Researcher: The target is a bacterial polymerase nucleotidyl transferase domain-containing protein: MKLEFNAEAVRQFCRERGVARLELFGSALRDDFRPDSDADLLCTMKPEQECTLLGWVDMQFKLEEIFGRRVDLVSRHGIERSKNRFRRPAILSTAVPIFVADHVDCSAVSDGSNSPVPASQAPN

The starting minibinder is: QLGILVSSKNAVALYFPEKDILYIARRENGEPRRIREYRNGDKVAEFKEMLEKEYEELIKKAKKKGYFISDNYIIRIVKSKEEMLQ

Predicted complex (target, then binder):
Amino acid sequence: MKLEFNAEAVRQFCRERGVARLELFGSALRDDFRPDSDADLLCTMKPEQECTLLGWVDMQFKLEEIFGRRVDLVSRHGIERSKNRFRRPAILSTAVPIFVADHVDCSAVSDGSNSPVPASQAPN
Amino acid sequence: QLGILVSSKNAVALYFPEKDILYIARRENGEPRRIREYRNGDKVAEFKEMLEKEYEELIKKAKKKGYFISDNYIIRIVKSKEEMLQ
């Protein structure tokens, strides 16, 4: 099945918290995604944005409210520095953007629809 | 085994280094809710990295005295997950 989410709420959250890029990975990209599956999210903060450890925990729980399901929020920086040599490439090579801060991704998004990263880019 | 509890008004994190286990929770009306458990993996490694970046010297102080308190958060050294509820 396909993960559905409120793209406007995600965009508003990312702007408010200083997120540069938010991406889906894990089961949401696979055919075995279920109604009770977690949403696995890979997050890149803007360089100027500070995020404390407890701020990160708070962000994860707020994203759960937006997605209506359990969220596993993972830092891209953390994955790039991961000692798990199999998980690092599996995540980084398969992650699919659902939010990119303005301008950076204009060549990858259809300007005619003015949609954020369309749900059609997430696997079904 | 000893755990490092870091807590604020809105969120709680508890890390047990010897077993590499991480618990996180949201505080609602002062009570930890929706406790999540992570064992061995990138989530735990990321959390450990954030602890080292932000709190290493303060954790050393907390290990000597059992706790460290600031305006925005508390660091406690605890013996069990159940102390997260306190």

What is the site like?

Modeller: It is mostly helical. The target's Leu53, Leu54, Trp56, Val57 and Phe61 form a hydrophobic patch, bordered by polar residues including Gln60, Glu64, Glu65, Asp72 and Arg87. Every structure and binding outcome here is computed, not measured.

Researcher: Would the binder edits Glu46→Asp and Tyr55→Phe hurt binding?

Modeller: No, likely no real effect in the predictions. Both sit in the binder's first helix. The shorter Asp46 loses a hydrogen bond to the target's Ser75, while Phe55 keeps the ring against its Leu53. The starting design stays.

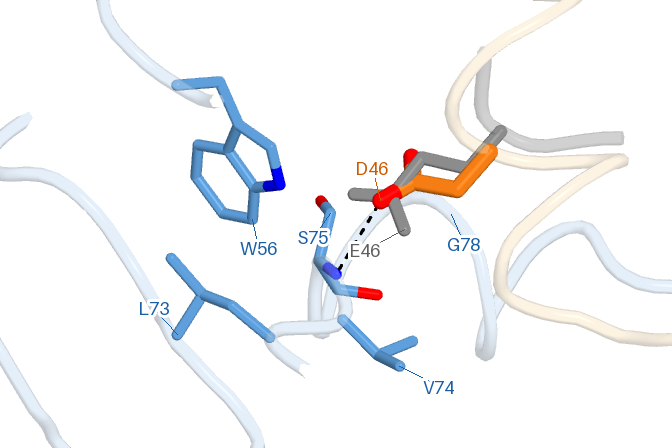
Glu46→Asp near the target's Ser75 and Gly78, with the old side chain gray, the new one orange and target residues blue. The close-ups each come from a single predicted structure, whose polar contacts are dashed; some don't hold up in repeat predictions, and the text doesn't count them.

Researcher: Rate Glu37→Pro with Glu46→Lys: helps, hurts or neutral?

Modeller: Hurts, as predicted. Lys46 reverses the charge and loses the bond to the target's Ser75. Position 37 has no stable target contact, but proline may disturb its strand. Either could be responsible.

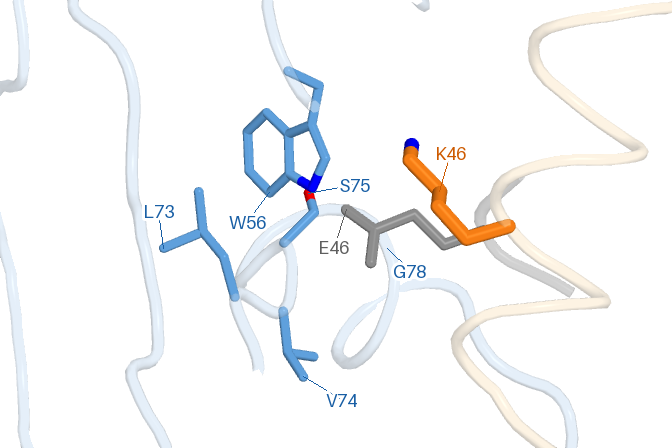
Glu46→Lys near the target's Val74 and Ser75.

Researcher: Do Phe47→Met and Lys64→Glu improve affinity?

Modeller: Yes, predicted affinity improves. In the first helix, Phe47 meets the target's Leu53, whereas flexible Met47 also reaches Trp56. The binder's Ala13 gains contact with Leu53 as its Tyr55 loses it. Binder position 64 stays off the interface. A closer hydrophobic fit is plausible, though neither edit is isolated. This candidate becomes the best design so far.

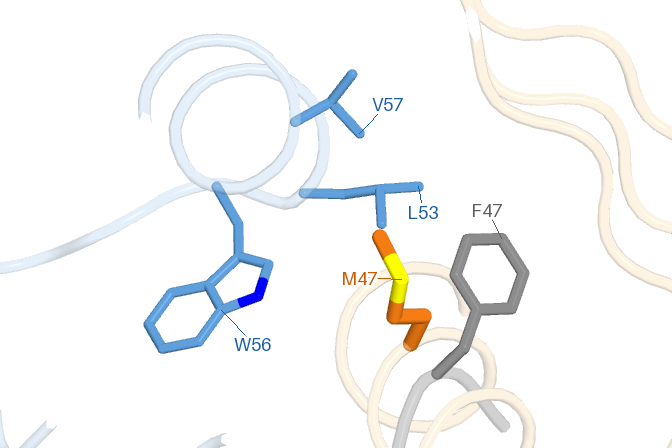
Phe47→Met beside the target's Leu53, Trp56 and Val57.

Researcher: Are Ile24→Tyr and Ala25→Leu likely to hurt the interaction?

Modeller: Yes, the predicted loss is large. In the third strand, Tyr24 keeps isoleucine's contacts with the target's Val57 and Phe61 and adds Gln60. Position 25 only grazes the target with either side chain. The contacts don't explain the loss, though the added bulk may strain the binder.

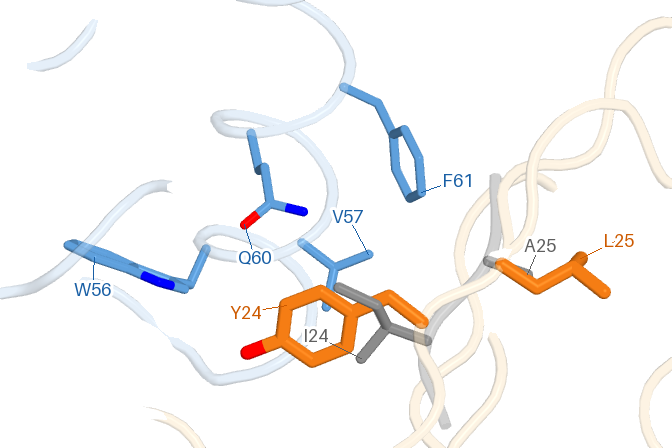
Ile24→Tyr and Ala25→Leu near the target's Val57, Gln60 and Phe61.

Researcher: Would Asp42→Ala and Lys43→Tyr weaken the binder's hold?

Modeller: Yes, they're predicted to. In the first helix, Asp42 hydrogen-bonds to the target's Ser82 and forms a salt bridge with Arg87, and alanine does neither. Lys43 engages the target's Gln60, Asp72 and Leu73 backbone, of which tyrosine keeps only Gln60. The binder's Tyr38 picks up Asp72, apparently without making up the difference.

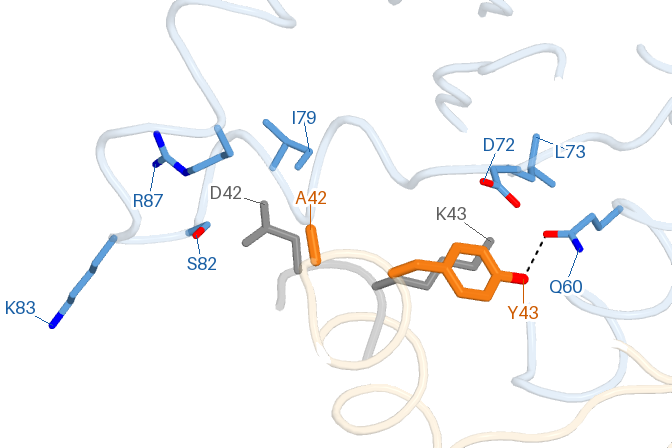
Lys43→Tyr and Asp42→Ala near the target's Gln60, Asp72, Ser82 and Arg87.

Researcher: How do Arg36→Glu and Lys43→Val rate?

Modeller: They hurt badly in the prediction, which finds no reliable bound arrangement. Arg36, in the fifth strand, normally lies against the target's Phe61 and pairs with its Glu64. Glutamate would put acid beside acid, and valine cannot supply Lys43's polar bonds.

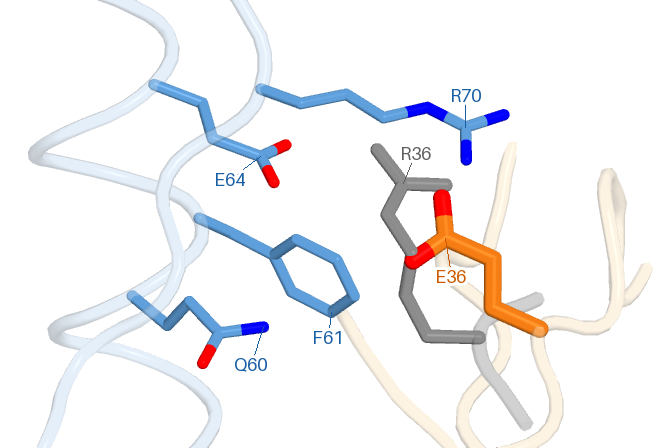
Arg36→Glu near the target's Phe61, Glu64 and Arg70.

Researcher: Does affinity rise with Pro32→Val and Phe68→Tyr?

Modeller: Yes, predicted affinity rises. Neither strand position makes a lasting target contact, before or after. Elsewhere, the binder's Arg26 and Arg34 gain salt bridges to the target's Asp58 and Glu65 respectively, while its Glu28 comes near the like-charged Glu65. The effect may be indirect, through the shape of the sheet. Both edits join the best design so far.

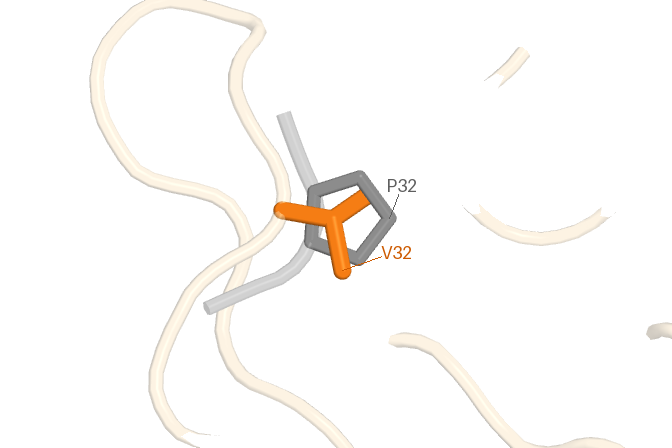
Pro32→Val, with no target residue close enough to be drawn.

Researcher: Is Gln1→Glu with Glu46→Asp likely to harm the interaction?

Modeller: No, the modelled interaction stays about the same. The binder's first residue remains off the interface. Position 46 trades contact with the target's Ser75 for a salt bridge to Arg81, with no evident net benefit, so neither edit is kept.

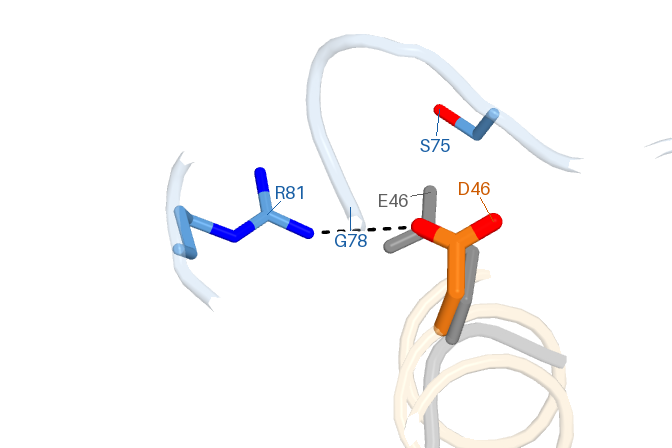
Glu46→Asp near the target's Ser75 and Arg81.

Researcher: Would Asp42→Arg and Tyr55→Gln hurt binding?

Modeller: Yes, they're predicted to hurt. Arg42 loses the bonds to the target's Ser82 and Arg87 and only brushes Ile79 and Ile91. A positive charge probably suits Arg87's neighbourhood poorly. Gln55 gives up only faint contacts, but the binder's Met47 also loses the target's Trp56.

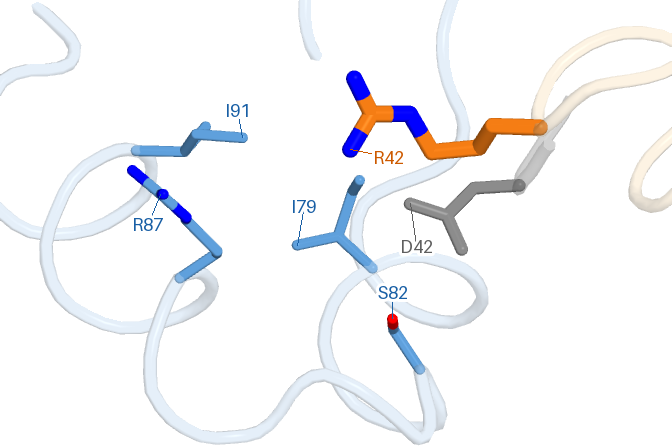
Asp42→Arg near the target's Ile79, Ser82, Arg87 and Ile91.

Researcher: Rate Ala11→Val with Arg26→Lys.

Modeller: Neutral, by prediction. In the second strand, Val11 keeps alanine's contacts with the target's Leu54 and Val57 and adds Asp58. In the third, Lys26 stays against the target's Phe61 but loses the salt bridges to Asp58 and Glu65. Those bridges may be dispensable, or the edits may offset each other. Neither is kept.

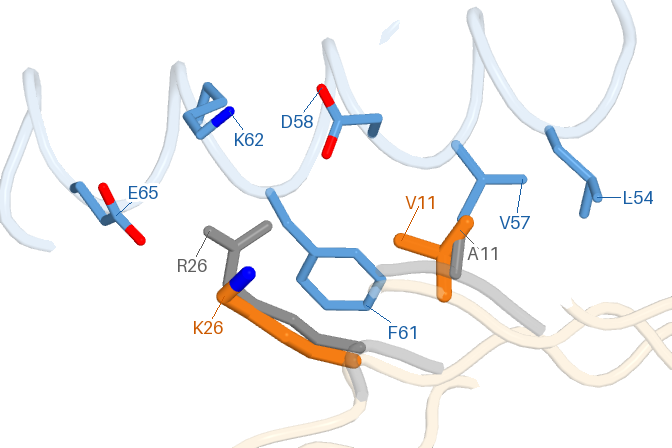
Ala11→Val and Arg26→Lys near the target's Leu54, Val57, Asp58, Phe61 and Glu65.

Researcher: Do Ala11→Leu and Lys43→Met improve affinity?

Modeller: No, predicted affinity drops sharply. Leu11 touches the same target residues as valine does. Methionine resembles lysine in length but lacks the charged tip, and the bonds to the target's Gln60, Asp72 and Leu73 vanish. That seems the likelier cause, although the binder's Arg26 and Arg34 also lose salt bridges.

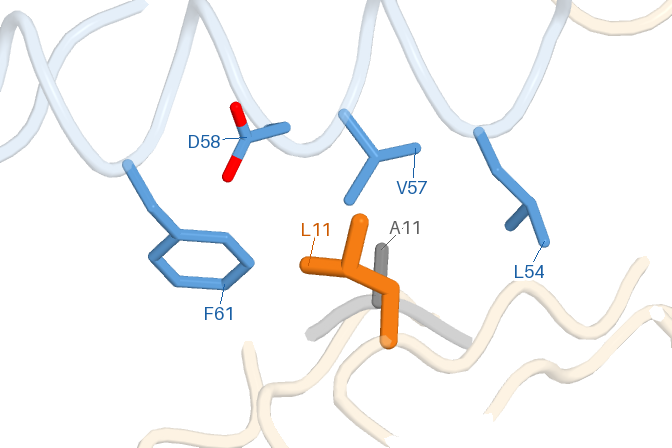
Ala11→Leu beside the target's Leu54, Val57 and Asp58.

Researcher: Are Ser7→Arg and Ala25→Leu likely to hurt the interaction?

Modeller: Yes, severely, in the prediction. Position 7, in the first strand, only skims the target's Leu54 either way, and position 25 remains marginal. The binder's Arg34 loses its bridge to the target's Glu65, and its Asp42 slips off Ile79. Both candidates with Leu25 fare badly, suggesting little room there, though that edit never appears alone.

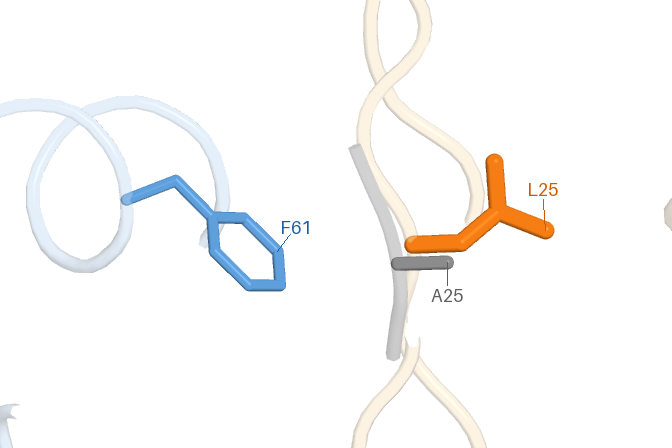
Ala25→Leu near the target's Phe61.

Researcher: Would Ala25→Pro and Lys43→Leu weaken binding?

Modeller: Yes, they're predicted to weaken it greatly, and the binder has no dependable placement. Proline lacks the backbone NH that strand pairing uses, and leucine cannot pair with the target's Asp72. Either could account for it.

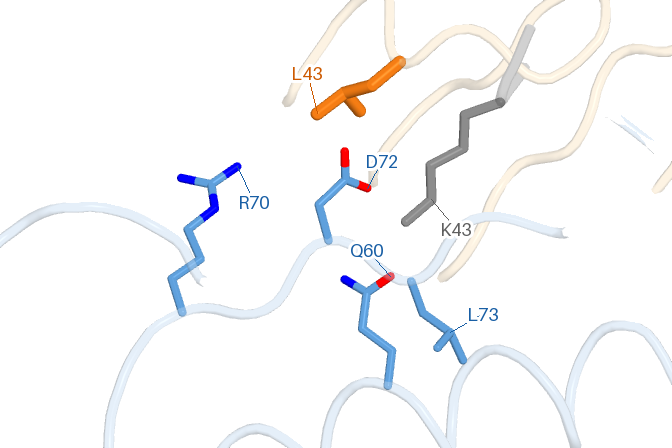
Lys43→Leu, with the variant laid onto the earlier design's pose, near the target's Gln60, Asp72 and Leu73.

Researcher: Glu54→Ala with Tyr73→Val: helps, hurts or neutral?

Modeller: Neutral, as modelled. Ala54, in the first helix, still meets the target's Thr52 but loses the hydrogen bond to its Leu53 backbone. The binder's Tyr55 gains a hydrogen bond to Thr52, perhaps compensating. Binder loop position 73 just brushes the target's Leu54 either way. The best design so far stands.

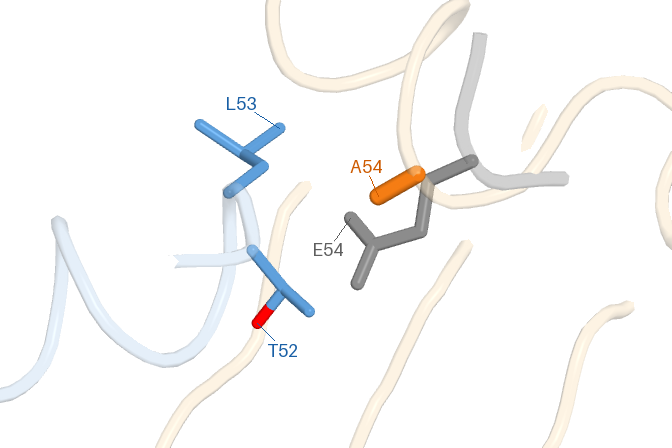
Glu54→Ala beside the target's Thr52 and Leu53.

Researcher: Does affinity improve with Glu46→Asp and Met50→Tyr?

Modeller: No, predicted affinity drops. Met50, in the first helix, lies against the target's Leu53 and Trp56, whereas the rigid tyrosine meets Thr52 and Leu53 and loses Trp56. Asp46 hardly reaches the target here, but it appears in two neutral candidates, so Tyr50 is the stronger suspect.

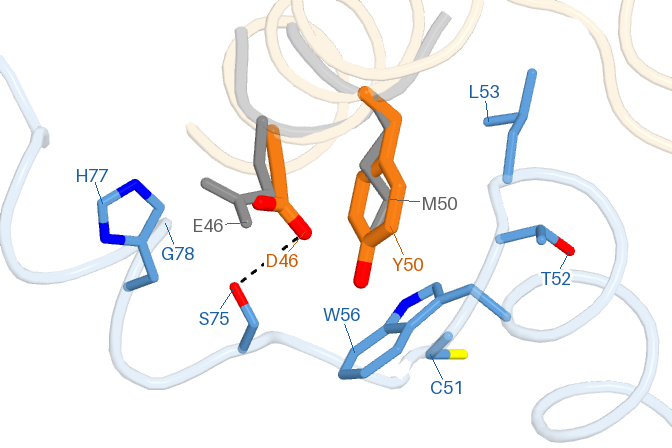
Met50→Tyr and Glu46→Asp near the target's Thr52, Leu53, Trp56 and Ser75.

Researcher: Are Tyr38→His and Leu51→Ile likely to harm the interaction?

Modeller: Yes, harm is predicted. Tyr38, in the fifth strand, hydrogen-bonds to the target's Gln60, while the shorter histidine merely grazes Asp72. Ile51 keeps leucine's contact with the target's Leu53, though its branching suits a helix less well. The lost bond is a plausible cause, but is not isolated.

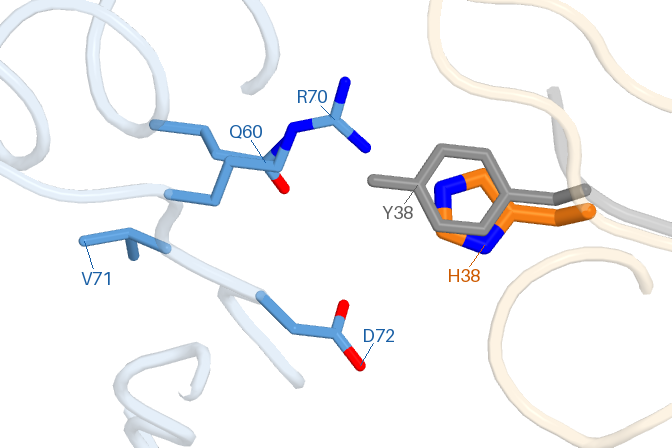
Tyr38→His near the target's Gln60 and Asp72.

Researcher: Which design is best overall?

Modeller: The one carrying Phe47→Met, Lys64→Glu, Pro32→Val and Phe68→Tyr. It is predicted to bind far better than the start, with a confidently modelled interface.

Its sequence is: QLGILVSSKNAVALYFPEKDILYIARRENGEVRRIREYRNGDKVAEMKEMLEKEYEELIKKAKEKGYYISDNYIIRIVKSKEEMLQ

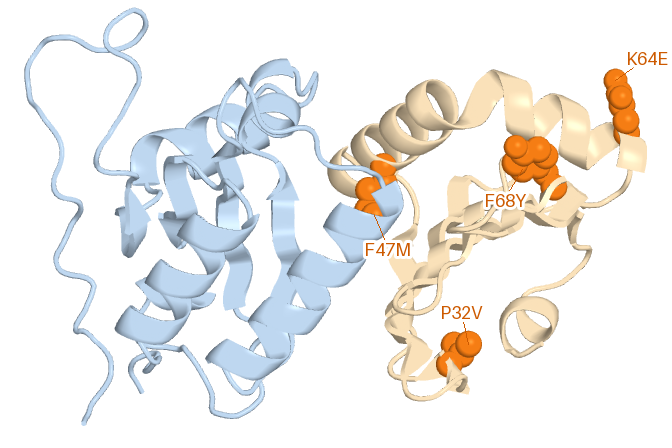
The whole final complex, with the target pale blue, the binder pale orange and side chains that differ from the start as orange spheres.

Researcher: What does this target want from a binder?

Modeller: The predictions favor hydrophobic cover for its central patch: flexible methionines at binder positions 47 and 50 against Leu53 and Trp56, supported by the binder's Val6, Ala11, Ile24 and Leu51. Around that, they favor matched polar partners: Lys43 for the target's Gln60, Asp72 and Leu73 backbone, Asp42 for Ser82 and Arg87, Tyr38 for Gln60, and Arg36 for Phe61 and Glu64. The binder's Arg26, Glu54 and Tyr55 look more tolerant, and position 46 accepts either acid.

Since the edits come in pairs, each warning is an inference. The predictions argue against replacing the binder's Lys43 or Asp42, reversing the charge at 36 or 46, putting leucine or proline at 25 or proline at 37, and placing tyrosine at 24 or 50.